# Mutating a minibinder against a Simonsiella muelleri ABM domain

The target is an ABM domain-containing protein from Simonsiella muelleri, possibly just one domain of it.

Target sequence: MIGAVSDCSVPLENQAEFEKLMSDFIRYTRRQPGCIYYDFGRVAGNSTQYIVVQKWATEADLENYLADPEFRLKVMKIIKLAKDLLAVETFNLLI

Starting minibinder, 94 residues: MSEEYTERLERLMEELAEIGEELVEVKREDPDLPYSTYRDLAIRYIDVAEELVELALEAARKAGGESKEKFREYVEAEAALFKKWLRFMFRRRR

Here is the predicted structure of the unmutated complex.
């Protein structure tokens, strides 16, 4: 019951590569234990802003995912494409 | 060979820790500092972290027994620094 939200700014010239790497990253992430939802989109009305929305079954599942070196190697490549970084906010889902 | 991996991993860990401390201090001194100001430093952190993780996983794959577990500890140490880095460097402005 853990939600997570992050966003970043990606320059236009990097967006094609960013979306390619994110697609691979999301396919990997959706297979991880406890991943209920993981997707991203471009923010309406802002051509360089992306938002990532996540839902995890438990805090432990999210912690195990963050400890996965495959996750970190993948996200490190993605972070290099951003002008402003992915800020992660986690919250307990009340429903 | 095991000694060579250890020496390289220790050097990378030391560098990662140094860059990480600098990044935390930058954000602590000015939480509103634009990312563009310290982006090059952040990229250096990421490059060292990638090399550390890749090398540690390679060393662990080739090692057996206690040596494998020792090399995995570098990956766990990097994970801890990565979580700290995310908390301090990439927090949204309140």
């Amino acid at each position: 019951m853990i939600g997570a939200v992050s966003d970043c700014s990606v320059p236009l010239e990097n967006q094609a590569e960013f979306e390619k790497l994110m697609s691979d990253f999301i396919r990997y992430t959706r297979r991880q234990p406890g991943c209920i939802y993981y997707d991203f989109g471009r923010v309406a009305g802002n051509s360089t802003q992306y938002i990532v929305v996540q839902k995890w079954a438990t805090e432990a599942d999210l912690e195990n995912y963050l400890a996965d070196p495959e996750f970190r190697l993948k996200v490190m490549k993605i972070i290099k494409l951003a002008k402003d970084l992915l800020a992660v906010e986690t919250f307990n889902l009340l429903i | 060979m095991s000694e060579e991996y250890t020496e390289r991993l220790e050097r990378l860990m030391e560098e990662l820790a140094e860059i990480g401390e600098e990044l935390v201090e930058v954000k602590r001194e000015d939480p509103d500092l634009p990312y563009s100001t310290y982006r090059d430093l952040a990229i250096r952190y990421i490059d060292v972290a990638e090399e550390l993780v890749e090398l540690a996983l390679e060393a662990a794959r080739k090692a057996g027994g206690e040596s494998k577990e020792k090399f995995r500890e570098y990956v766990e140490a990097e994970a801890a620094l990565f979580k700290k880095w995310l908390r301090f460097m990439f927090r949204r402005r309140r």

The target site runs from a helical region, including Arg72, Leu73, Met76 and Lys80, into a neighboring strand bearing Asp84 and Leu85. The binder faces it with its second and third helices and adjoining loops.

All structures and binding outcomes here are computational estimates, not measurements. Mutations always refer to the binder, and each candidate is compared with the baseline, the best design so far.

## E50D and L57I

What does this pair in helix 2 do?

Prediction: The modelled interaction gets weaker. Glu50 packs against target Leu73 and forms a salt bridge with target Lys80; the shorter aspartate does neither. Ile57 loses a marginal contact with target Pro69. Lost reach is a plausible cause, though neither mutation is isolated.

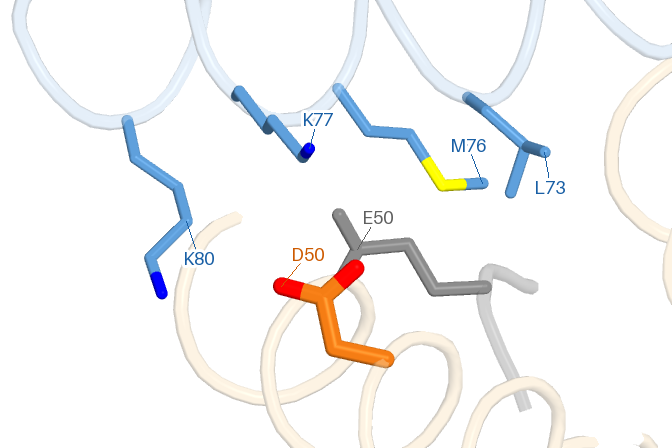
E50D near target Leu73, Met76, Lys77 and Lys80, with the old side chain gray, the new one orange and target residues blue. The close-ups each come from a single predicted structure, whose polar contacts are dashed; some don't hold up in repeat predictions, and the text doesn't count them.

## V75I and M89E

How do these helix 3 mutations fare?

Prediction: The candidate ranks about level. Binder Ile75 keeps valine's packing on target Pro69 and backbone hydrogen bond to target Arg72. Binder Glu89 adds a backbone hydrogen bond with target Val88, to no net benefit.

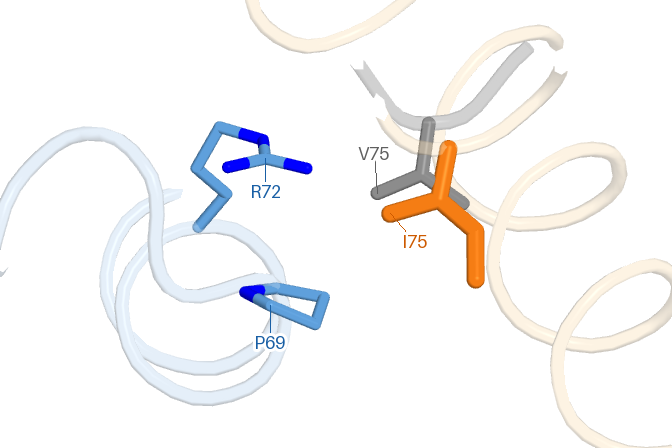
V75I beside target Pro69 and Arg72.

## V75F

What happens with a ring at binder position 75?

Prediction: Modelled binding falls sharply, and no reliable complex emerges. The space by target Pro69 and Arg72 accepts valine or isoleucine but may be too tight for phenylalanine.

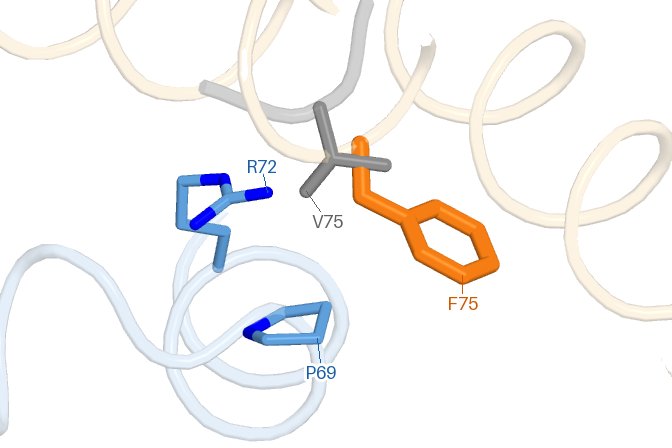
V75F with target Pro69 and Arg72.

## K83A and R92W

What follows from mutating helix 3 and the tail together?

Prediction: The candidate ranks worse. Ala83 gives up the binder's salt bridge with target Glu63. Trp92 finds packing on target Leu66 and Val88, which apparently does not compensate.

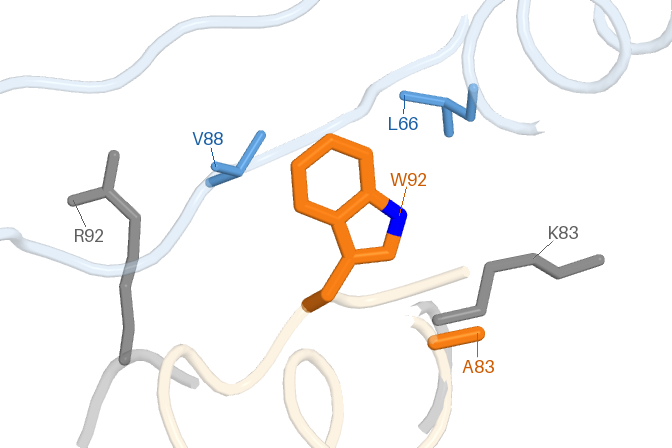
R92W and K83A, with target Leu66 and Val88 and the old binder laid onto the new pose.

## I43V

Does removing one carbon in helix 2 matter?

Prediction: Binding is expected to stay much the same. Valine, like isoleucine, rests against target Lys80, whose long side chain offers a hydrocarbon surface.

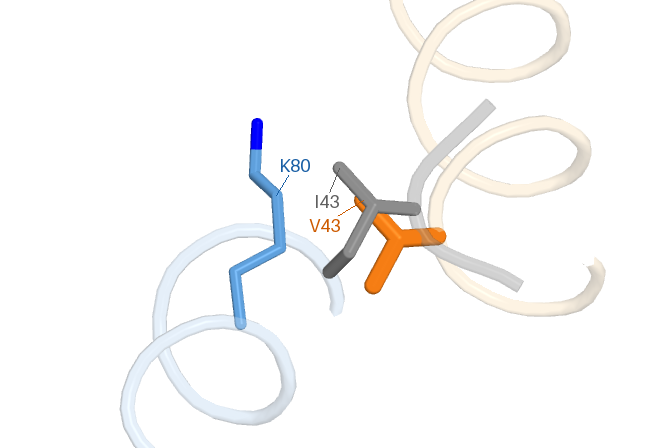
I43V next to target Lys80.

## E50F

How does an aromatic residue fare at position 50?

Prediction: E50F is predicted to diminish binding. The ring packs on target Leu73, Met76 and Lys77 but cannot form the salt bridge with target Lys80. As the aspartate hinted, a charge with enough reach seems valuable here.

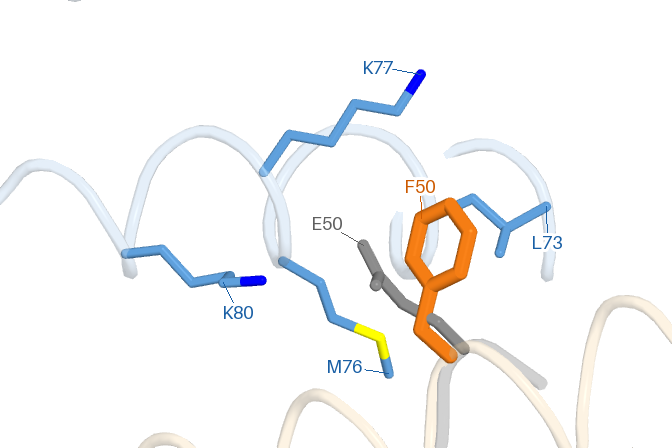
E50F among target Leu73, Met76, Lys77 and Lys80.

## F90M

What does methionine do just beyond helix 3?

Prediction: F90M is predicted to boost binding and becomes the baseline. Phe90 lies against target Leu85 and Ala87, whereas Met90 meets target Val88. A flexible side chain may fit this edge more easily.

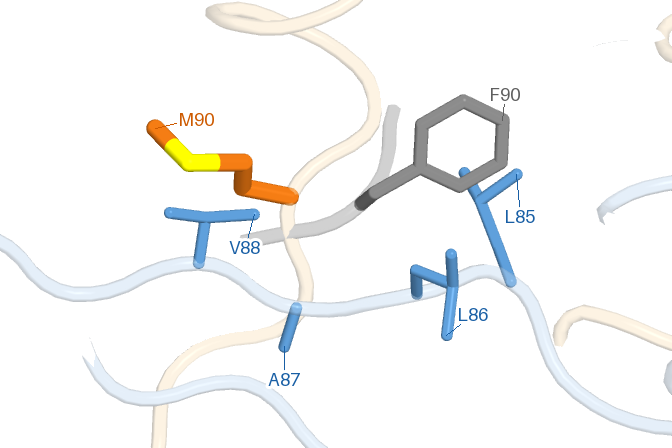
F90M alongside target Leu85, Leu86, Ala87 and Val88.

## I43L and L57A

What comes of these two nonpolar swaps in helix 2?

Prediction: The candidate ranks far worse, without a dependable binding pose. Leucine changes the branching of the side chain against target Lys80, while alanine removes one that grazes target Pro69 and Leu73. These modest contacts do not explain so large a drop.

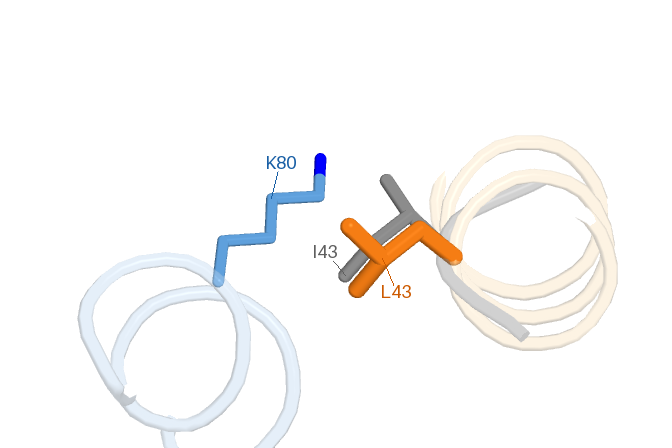
I43L by target Lys80.

## I46S, V53W and R93Y

How does the binder respond to this trio?

Prediction: The modelled interaction gets much weaker, and its geometry becomes uncertain. In the baseline, Ile46 packs on target Met76 and Lys80, Val53 touches target Leu73, and Arg93 pairs with target Asp7. Added polarity, added bulk or lost charge could each be responsible.

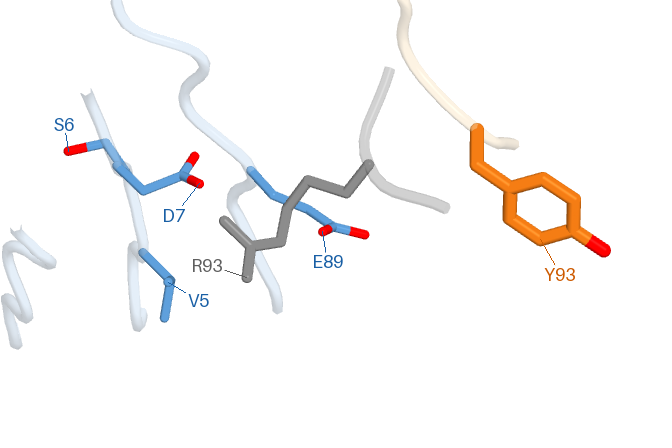
R93Y near target Val5, Ser6, Asp7 and Glu89, with the variant laid onto the earlier design's pose.

## P34R, Y35F and V53L

What is the effect of mutating helix 2 and its preceding loop?

Prediction: This candidate ranks better, and all three mutations enter the baseline. Unlike proline, Arg34 reaches the target, forming a salt bridge with its Asp84. Phe35 keeps tyrosine's packing on target Lys83, Asp84 and Leu85, and both it and binder Ser36 gain backbone hydrogen bonds to that aspartate. Leu53 extends its packing from target Leu73 to Pro69 and Arg72. Some contacts elsewhere lapse, and no single mutation can take the credit.

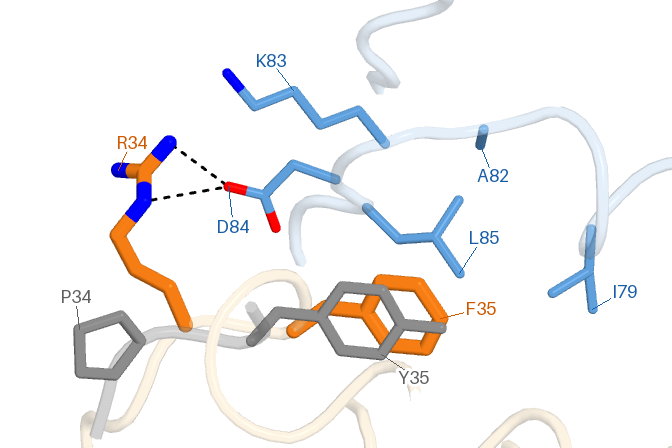
Y35F and P34R near target Lys83, Asp84 and Leu85.

## F35M and E78Y

Where does this pair leave the design?

Prediction: Computed binding drops steeply, with no trustworthy pose. Methionine replaces the ring lying on the target strand, and tyrosine cannot reproduce Glu78's salt bridge with target Arg72. Either could contribute.

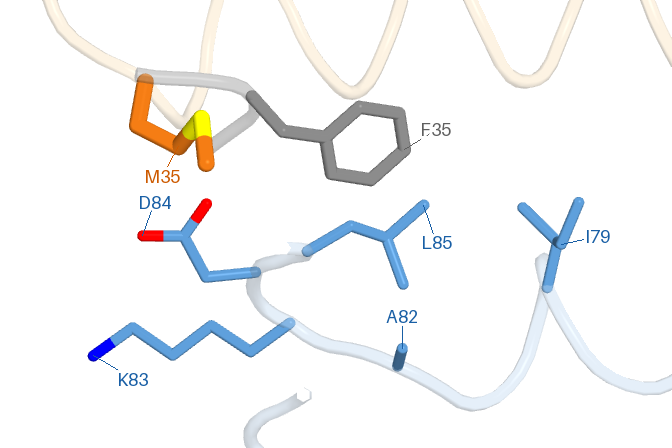
F35M near target Lys83, Asp84 and Leu85, with the variant laid onto the earlier design's pose.

## R34K and F35H

Can lysine and histidine stand in at these positions?

Prediction: The modelled interaction weakens. Neither new residue holds a lasting target contact, and binder Ser36 also lets go of target Asp84. Keeping a positive charge and a ring is apparently not enough.

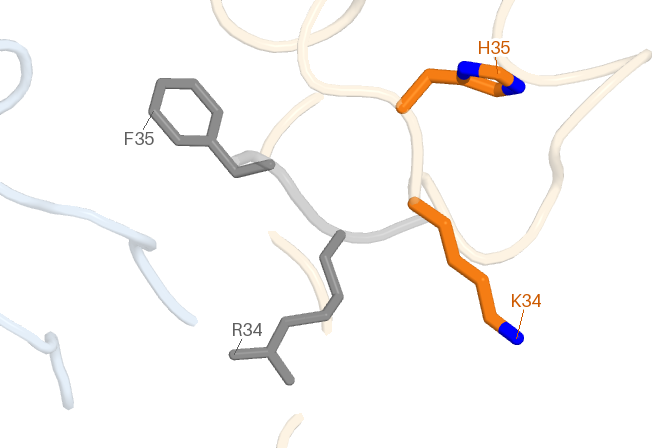
F35H and R34K, with the old binder laid onto the new pose and no target residue close enough to draw.

## A49V and E50A

What happens when these helix 2 neighbors change together?

Prediction: The design ranks far worse and has no convincing docked arrangement. Ala49 sits against target Met76, while Glu50 in this baseline bridges target Lys77 and Lys80. Losing that charge fits the earlier position 50 results, although valine may contribute.

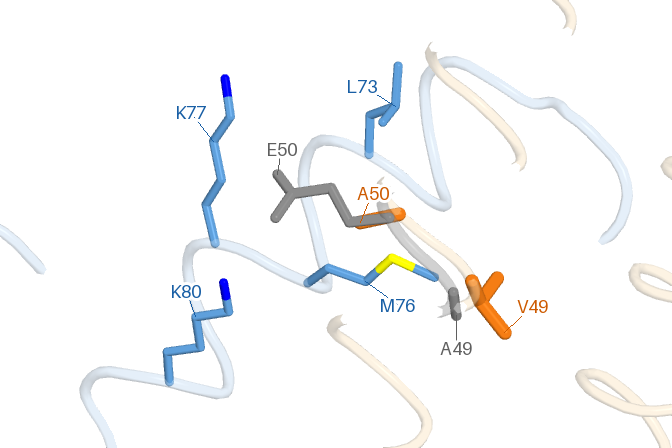
E50A and A49V with target Leu73, Met76, Lys77 and Lys80.

## E54S and R87H

How much do these polar substitutions matter?

Prediction: The ranking hardly moves. Ser54 only brushes target Leu73, where glutamate packs, and binder position 87 has no persistent target contact either way. Both positions appear to have some latitude.

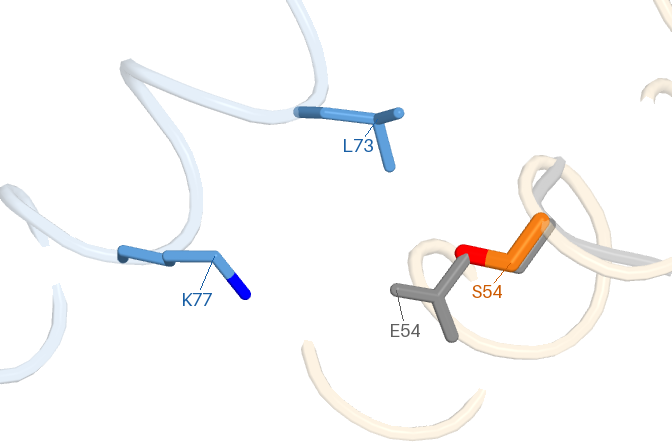
E54S near target Leu73 and Lys77.

## F35M, A49F and R92Y

What does this combination do?

Prediction: It is predicted to diminish binding. Met35 retains target Asp84 and Leu85 but loses target Lys83. Phe49 still packs on target Met76, and Tyr92 forfeits arginine's salt bridge with target Glu89. Since a pose survives here, F35M alone probably does not explain the collapse seen with E78Y.

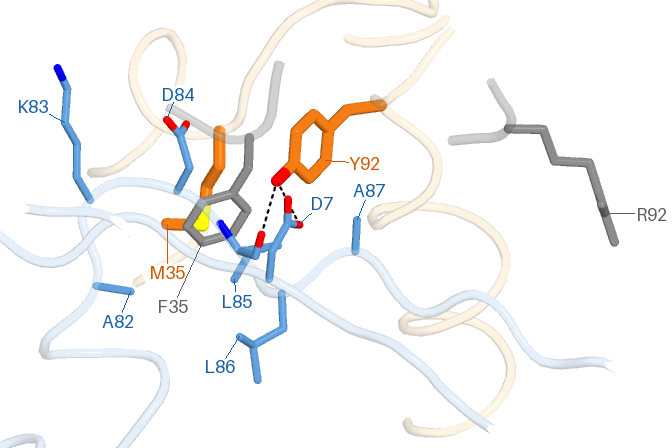
F35M and R92Y, with target residues including Asp7, Lys83, Asp84 and Leu85.

## I46V

Does a smaller branched residue change anything at position 46?

Prediction: The modelled interaction is essentially unchanged. Valine keeps target Met76 but loses target Ile79 and Lys80. New contacts, including binder Ile43 with target Ile79, may offset the loss.

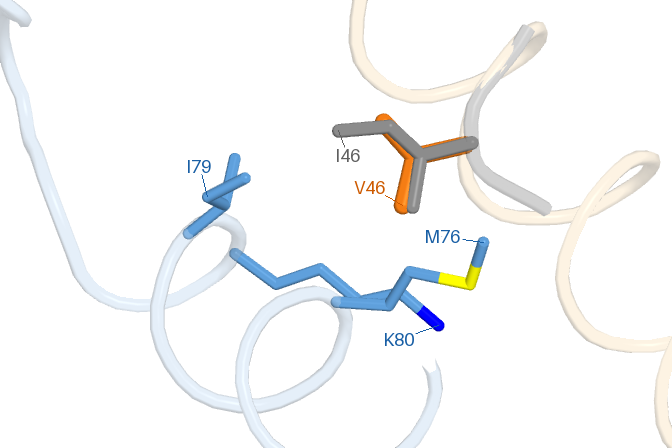
I46V facing target Met76, Ile79 and Lys80.

## I43A and E54A

What do two alanines in helix 2 do?

Prediction: The pair is predicted to diminish binding greatly. Ala43 no longer reaches target Lys80, Ala54 only skims target Leu73, and binder Phe35 and Ser36 lose their hydrogen bonds to target Asp84. Because serine is tolerated at 54, position 43 is the likelier cause.

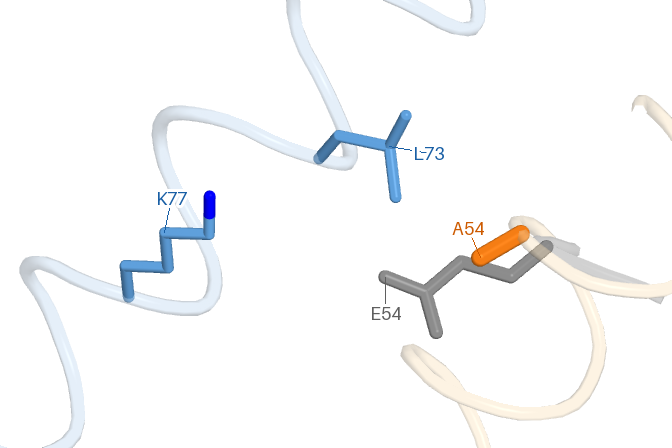
E54A beside target Leu73 and Lys77.

## M89I and R91P

How do these mutations around the end of helix 3 fare?

Prediction: The modelled interaction gets stronger, and both join the baseline. Where Arg91 makes only glancing contact, Pro91 packs on target Leu86 and forms a backbone hydrogen bond with target Ala87. Binder Arg93 regains its salt bridge with target Asp7, though Met90 leaves target Val88. Ile89 has no stable target contact. Proline may stiffen the tail in a useful shape, but its effect is not isolated.

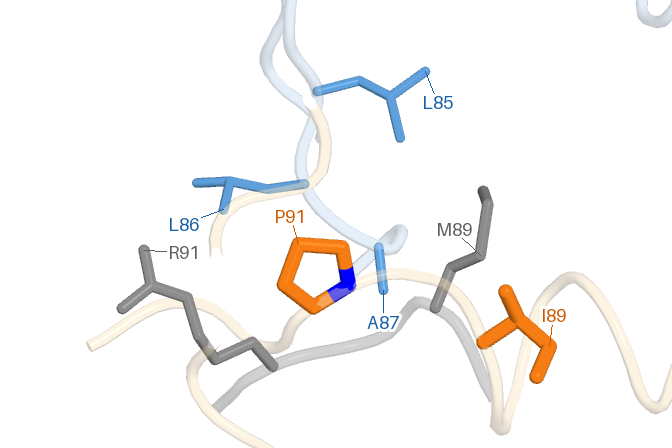
R91P and M89I along target Leu85, Leu86 and Ala87.

## M13L, I46V and R93K

What do three conservative mutations add up to?

Prediction: The candidate ranks worse. Position 13, in helix 1, makes no steady target contact, and Val46 keeps target Met76 and Lys80. Lys93 preserves the salt bridge with target Asp7 but loses arginine's packing on target Leu86 and hydrogen bond to the target Val5 backbone. With I46V neutral earlier, R93K is the leading suspect.

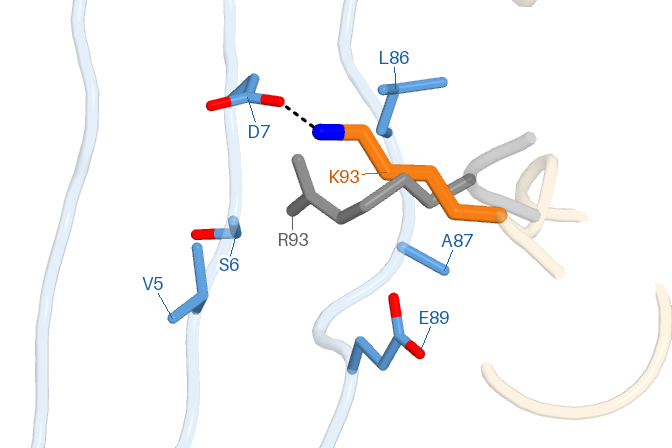
R93K with target residues including Val5, Asp7 and Leu86.

## The resulting design

The best design carries P34R, Y35F, V53L, M89I, F90M and R91P. It ranks far better than the start, and its interface is predicted with confidence.

Final sequence: MSEEYTERLERLMEELAEIGEELVEVKREDPDLRFSTYRDLAIRYIDVAEELLELALEAARKAGGESKEKFREYVEAEAALFKKWLRFIMPRRR

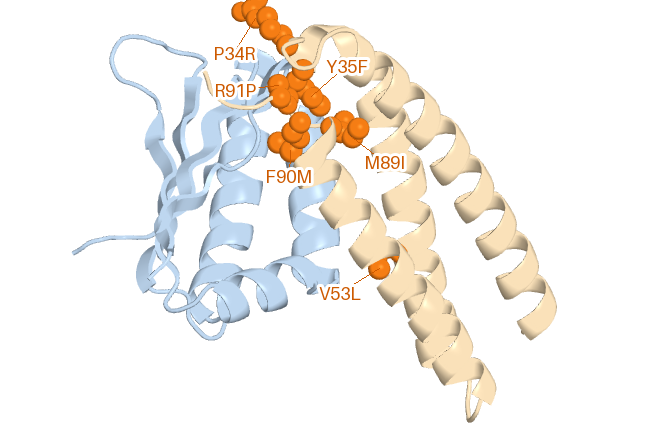
The whole final complex, with the target pale blue, the binder pale orange and side chains that differ from the start as orange spheres.

## What this target wants

Against the target's helical region, the predictions favor moderate nonpolar side chains: isoleucine or valine at binder positions 43, 46 and 75, and leucine at 53. Binder Phe82 and Trp85 also pack here, though neither is varied. Charge partners surround this patch, with binder Asp47 and Glu50 at target Lys80, binder Glu78 at target Arg72, and binder Lys83 at target Glu63.

Along the target's strands, the predictions favor binder Arg34 and Phe35 at target Asp84, and a tail with Met90, Pro91 and Arg93 reaching target Leu85, Leu86, Ala87 and Asp7.

They argue against phenylalanine at binder position 75 and against removing the charge at 50. With less certainty, since these mutations come in groups, they also disfavor aspartate at 50, alanine or leucine at 43, serine at 46, and lysine in place of arginine at 34 or 93.